The starting design is a 63-residue helical minibinder that rests its first and third helices against the small ribosomal subunit protein uS8 from Spirochaetota.

Target sequence: MANIDTISDSLTIIRNACAVKHQKAKIKHSKIMENIVNILKQEGYIEDFSVENKKNIIINLKYDLKKNSVITEISRISKSSRREYSSVKKIPRIANGYATVILTTPKGILTGREARKQNVGGEVLCFVL

Starting design: SMTYKQLIRKIFDLIEAANAGKVTARQFGEILDRYIDEGERLFPENREFLRQIRAFLKSVFVN

Predicted starting complex, target first:
């Protein structure tokens, strides 16, 4: 638990908040997490988010009509000691369109679909269903 | 029987176990294969997605 991977810690906070059906989740602010959370909003996984005094990101969580979290699962894809660069061809294609891979690339933090569109590879940060 | 959501949860729990160092690369691959094989049998409409997940996660955690 006490590691320096703040992405993993933040995703755990989000996952736990969704599991207990909280209205909001609060995570530490970072540029990386702000970009990830913005993708979550753009892809429809959360209602909205705001930045609180550059210290915190406040995320408004999204639930369907049956009160199930729209985020089904979210996990850090671990750094692995090898840091493998994923070429454009190796980015998972989503057959039914309900999963999102989020990567860091030379062109910024992108979804897998966006990275393929821009023809760039990168390191996978997290996986969301 | 196991629902599709339960299968997805098991796969993500395995990812978290790997992130925490609780499973070896070999164990990860063997457990993932079991989950995906069962999922492909139980949820044929999701087979292509499950095959993509297997390939992706093995490339990250096994190779």

On binder helix 1, Ile8 and Phe12 cover a patch around the target's Glu73 and Leu129, with Phe12 also reaching Phe127. The binder's Arg9 and Glu16 form salt bridges with the target's Glu73 and Arg15, and its Asn19 hydrogen-bonds to the backbone of target Arg76. From helix 3, Phe49, Ile53, Phe56 and Val60 meet a hydrophobic surface that includes the target's Ile77, Pro92, Ile94 and Phe127. All structures and binding changes here are computed, and none has been checked by experiment.

The first mutant, N19Q/K22Q, is predicted to weaken binding. It cannot be placed reliably on the target. Binder Lys22 has no steady contact to lose, so the longer amide at position 19 may disturb the bond to target Arg76, though the mutations are not tested separately.

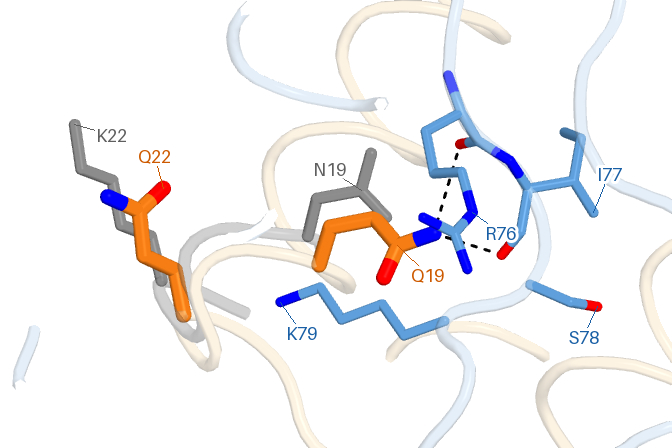
N19Q/K22Q near target Arg76 to Lys79, with old side chains in gray, new ones in orange and target residues in blue. Here and below, any dashes link polar atoms that lie close in one sampled model; the text goes by what most predictions agree on, which may be fewer bonds.

F12Y/E16Y is expected to be a much weaker binder. Its position on the target is uncertain. A hydroxyl added to the binder's closely surrounded Phe12 may be hard to accommodate, and Tyr16 lacks the charge that pairs with target Arg15. Either could be responsible.

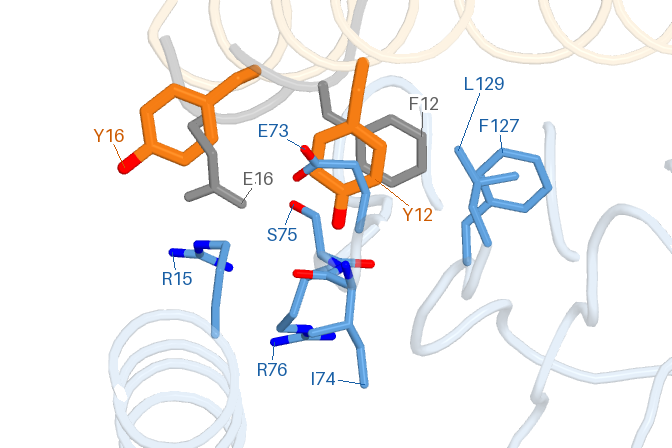
F12Y/E16Y beside target Arg15, Glu73, Ser75 and Phe127.

I8L is predicted to strengthen binding and becomes the current lead. Binder Leu8 keeps the contact with target Leu129 and gives up the one with Glu73, while the binder's Phe49 and Phe56 gain target Tyr98 and Ile94, respectively. Moving the side-chain branch away from the backbone may let both helices settle better.

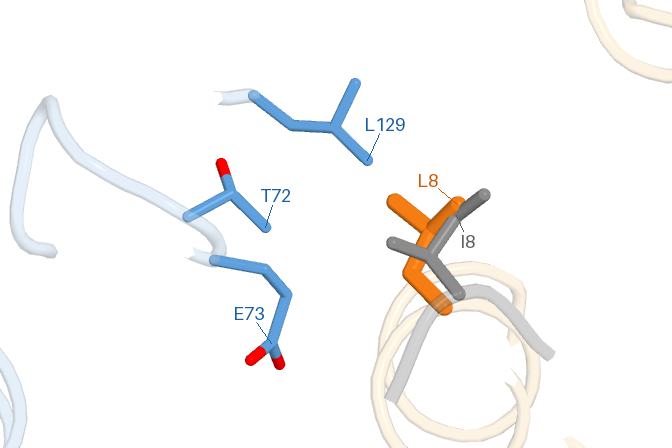
I8L with target Thr72, Glu73 and Leu129.

With I15R/F49Y, the design is expected to be a far weaker binder. No dependable bound arrangement emerges. Binder Ile15 only grazes the target near Ile77 and Phe127, while Phe49 lies against target Ile94, Tyr98, Ala99 and Leu129. A bulky charge or a hydroxyl could be costly in these largely nonpolar surroundings.

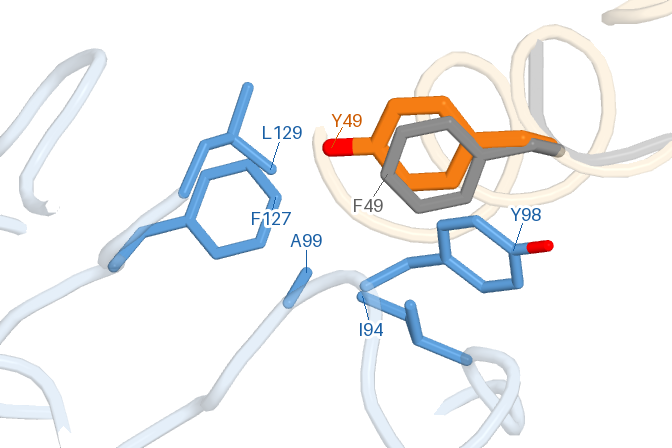
F49Y overlaid on the earlier design's pose, among target Ile94, Tyr98, Ala99 and Leu129.

L8R/F61W is predicted to weaken binding. Binder Arg8 still touches target Leu129, and Trp61 keeps target Ile77 while adding a hydrogen bond to Ser81. Binder Ile53 gains target Phe127, but Phe56 loses Pro92. A charge beside the target's leucine may outweigh the new contacts, although the tryptophan could also be at fault.

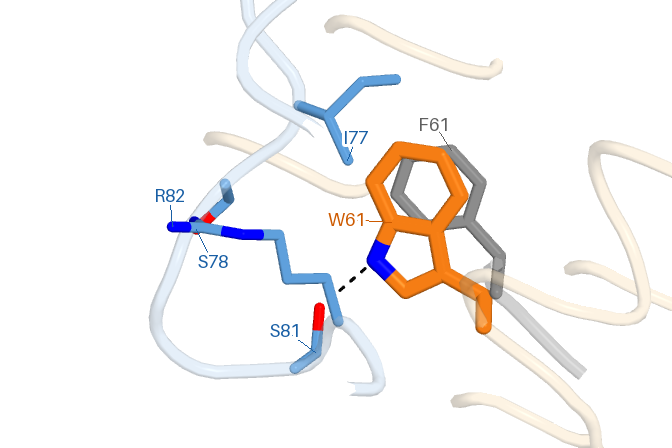
F61W next to target Ile77, Ser78, Ser81 and Arg82.

A25E/F49L is expected to be a stronger binder and takes over as the current lead, with Leu8 retained. Binder position 25, on helix 2, has no steady target contact before or after. Leu49 keeps only target Tyr98 of the phenylalanine's partners, while binder Ile53 gains target Phe127. The smaller side chain may let helix 3 sit closer, but an indirect contribution from Glu25 remains possible.

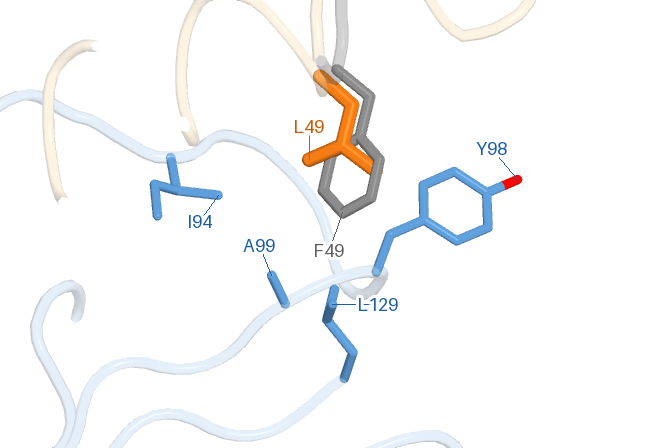
F49L with target Ile94, Tyr98, Ala99 and Leu129.

K5R leaves predicted binding about the same and is not kept. Binder Lys5 only brushes target Asn68, and arginine lies against it more fully. The charge is unchanged, and this extra loop contact apparently adds little.

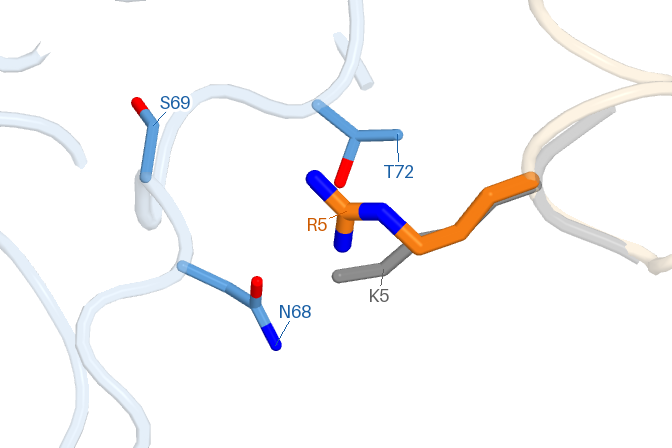
K5R near target Asn68, Ser69 and Thr72.

N19E/Q52Y is predicted to weaken binding sharply. The mutant has no well-defined placement. In the current lead, binder Asn19 hydrogen-bonds to target Arg76 and Ser78, while Gln52 rests on target Ile94 and bonds to the backbone of Ala95. Glutamate cannot donate a hydrogen bond as an amide does, and tyrosine has a very different reach, so both anchors may suffer.

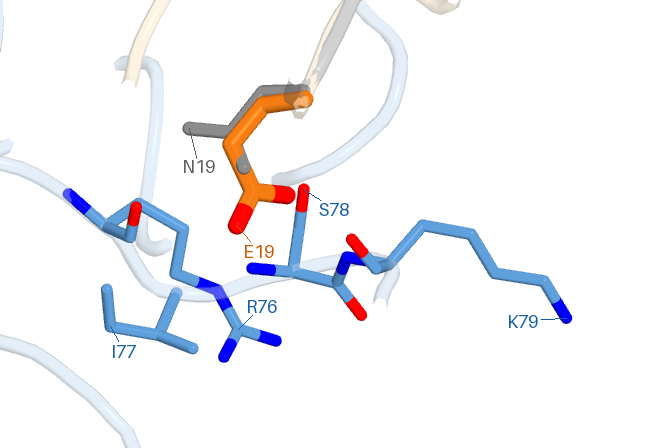
N19E overlaid on the earlier design's pose, beside target Arg76 to Lys79.

For L8I/V60A, no real change in binding is expected, and the current lead stays. Binder Ile8 regains target Glu73 and Ile15 gains Ser75, while position 60 trades a backbone hydrogen bond to target Ser80 for glancing contacts around Ile77 and Tyr85. Since leucine was favored at position 8 earlier, the mutations may offset each other, or that preference may depend on context.

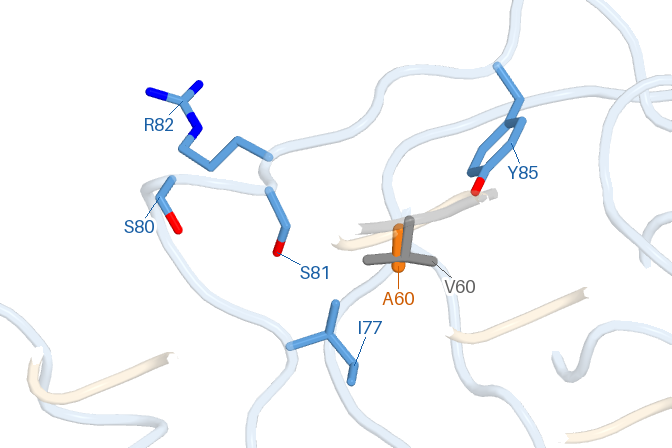
V60A with target Ile77, Ser80, Ser81 and Tyr85.

E16D/N19Q is expected to be a weaker binder. The shorter binder Asp16 keeps the hydrogen bond to target Ser75 but loses the salt bridge to Arg15. Gln19 still bonds to target Arg76 and Ser78. Binder Leu49 also shifts from target Tyr98 to Leu129, and Ser59 loses its bond to target Tyr85. The shortened acid is a plausible cause, though its effect is not isolated.

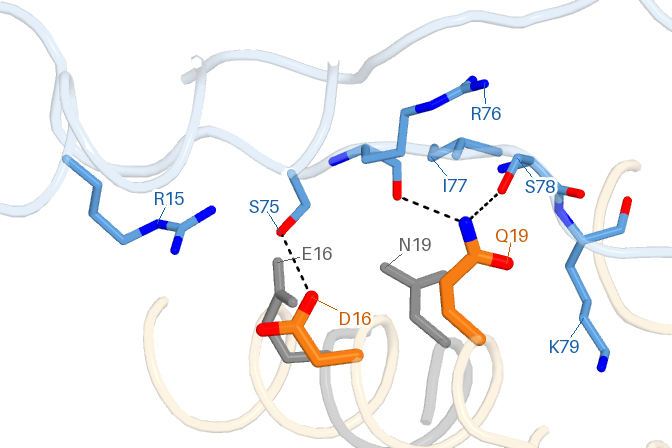
E16D/N19Q facing target Arg15 and Ser75 to Lys79.

K5R/I15Q is predicted to strengthen binding, and both mutations join Leu8, Glu25 and Leu49 in the current lead. Binder Arg5 now hydrogen-bonds to the backbone of target Ser69 and Ile71 and lies on Thr72. Gln15 rests against target Ile77, which isoleucine only grazed. Binder Leu49 and Phe56 gain target Leu129 and Ile77, respectively, while Phe12 loses Ile74 and Leu129 and Glu16 loses its salt bridge. K5R alone made no difference in the same background, so the gain probably comes from Gln15 or from the pair acting together.

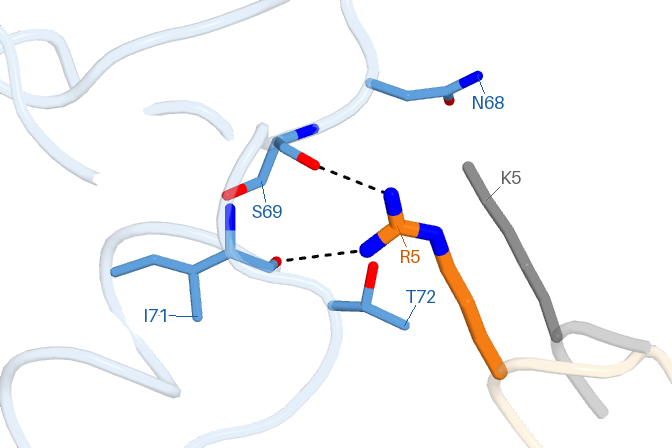
K5R with target Asn68, Ser69, Ile71 and Thr72.

L7F/N19Q is predicted to weaken binding. Binder position 7 stays off the interface. Gln19 keeps a backbone bond to target Ser78 but not the one to Arg76, and binder Gln15 loses target Ile77. Every mutant carrying N19Q has fallen behind, suggesting that asparagine's shorter reach fits better, although another mutation is always present.

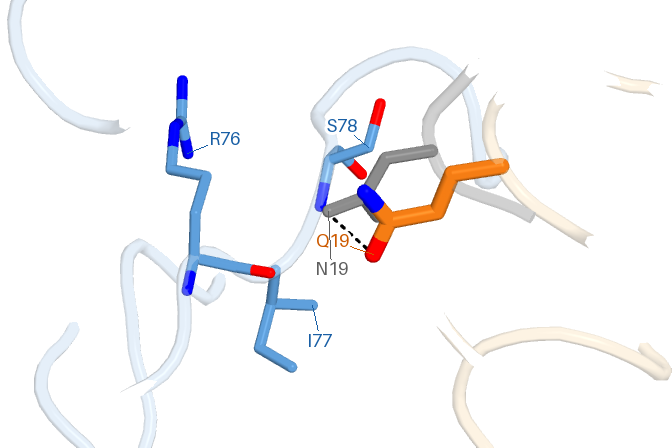
N19Q beside target Arg76, Ile77 and Ser78.

E16N alone is expected to give a much weaker binder. Both residues make only marginal contact near target Arg76, so direct contacts explain little. However, binder Gln15 loses target Ile77, Asn19 loses its bond to Arg76 and Val62 loses Lys79, while Leu8 and Phe12 gain Glu73 and Ile77. Glutamate may help position helix 1 through its helix-forming tendency or its attraction to nearby target arginines.

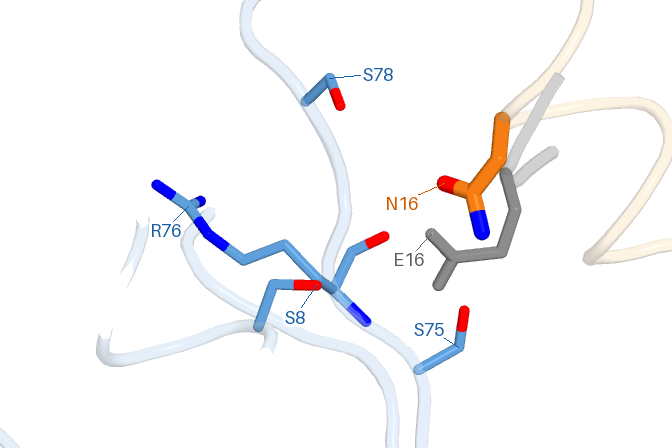
E16N near target Ser8, Ser75, Arg76 and Ser78.

I11V/E38A makes no appreciable difference to predicted binding and is not carried forward. Neither binder position touches the target steadily, and Val62 merely switches from target Lys79 to Arg83. Trimming these side chains appears tolerated.

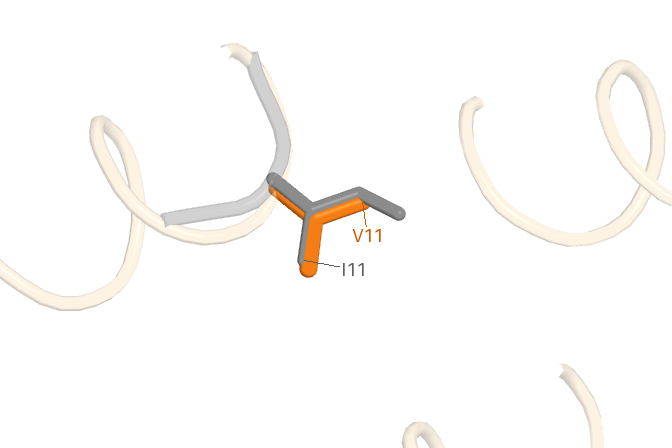
I11V, with no target residue close enough to draw.

R5L/F56W is predicted to weaken binding greatly. The complex is too uncertain to assign contacts. Leucine cannot make the bonds that binder Arg5 forms with the target backbone. Tryptophan may also be too large for the space that binder Phe56 fills among target Ile77, Ile94, Val101 and Phe127.

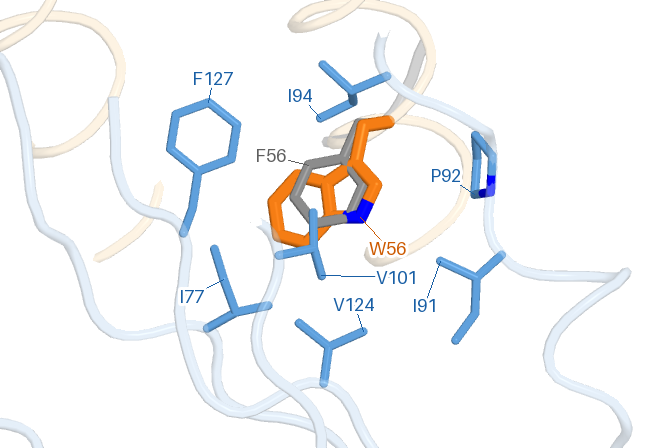
F56W overlaid on the earlier design's pose, among target Ile77, Ile94, Val101 and Phe127.

R9K/Q52N is expected to be a far weaker binder. It has no reliable placement, although both mutations are conservative. Binder Arg9 pairs with target Glu73 and lies against Arg15 despite their like charges, something a flat guanidinium may manage better than lysine's amine. Asn52 may be too short to reach the backbone of target Ala95. Their shares of the loss are unknown.

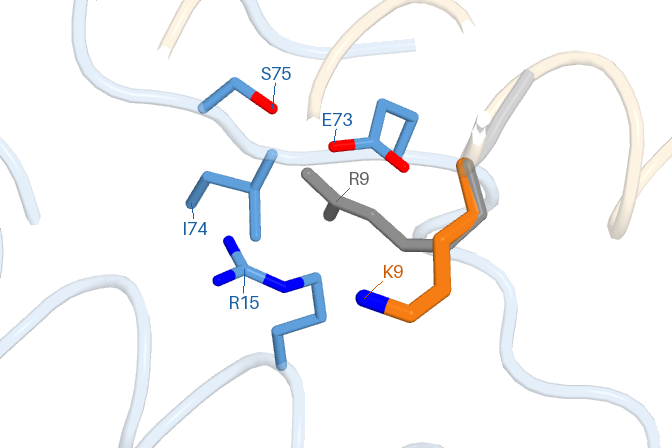
R9K overlaid on the earlier design's pose, near target Arg15, Glu73, Ile74 and Ser75.

A18I is predicted to weaken binding substantially. Neither residue contacts the target steadily. Binder Gln15 gains a bond to the backbone of target Arg76 and Val62 loses target Lys79, which hardly explains so large a drop. A bulky, branched side chain may disturb the binder's own fold.

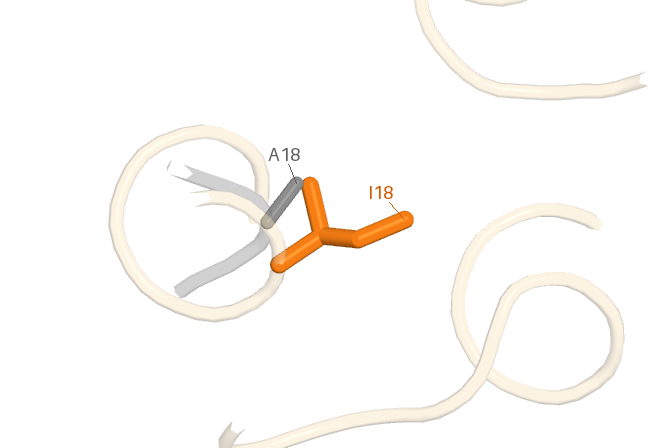
A18I, with no target residue near enough to show.

The best design overall carries K5R/I8L/I15Q/A25E/F49L. It is expected to be a much stronger binder than the starting design, and its interface is modelled with confidence.

Final design: SMTYRQLLRKIFDLQEAANAGKVTERQFGEILDRYIDEGERLFPENRELLRQIRAFLKSVFVN

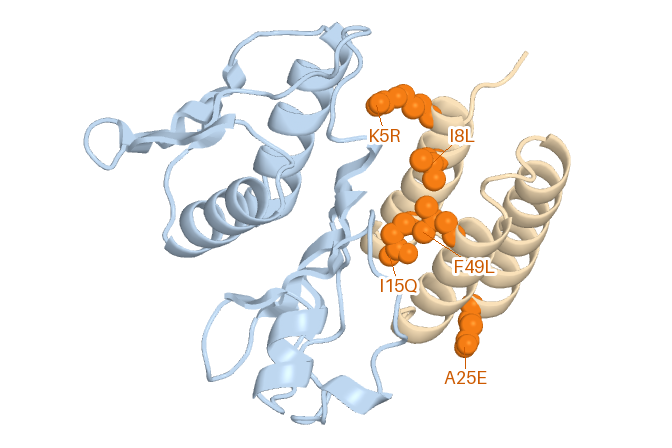
The final complex, with the target in pale blue, the binder in pale orange and side chains that differ from the start as orange spheres.

For this target, the predictions favor a hydrophobic center with side chains of moderate size. The binder's Leu8 and Leu49 cover target Leu129, its Phe12, Ile53 and Phe56 gather around target Phe127, and its Gln15, Phe56 and Val60 meet target Ile77. Around that center, they favor polar groups that reach the target backbone: binder Arg5 to Ser69 and Ile71, Asn19 to Arg76 and Ser78, and Gln52 to Ala95. Binder Arg9 supplies the salt bridge to target Glu73.

The predictions also favor keeping binder Glu16 and a small residue at position 18, despite their scant target contact. Asn16 and Ile18 are the clearest things to avoid, since each is unfavorable alone. Evidence from paired mutations is less certain, but it argues against tyrosine at binder positions 12, 16, 49 and 52, tryptophan at 56 and 61, arginine at 8 and 15, and replacing Arg9, Asn19 or Gln52 even with close chemical relatives.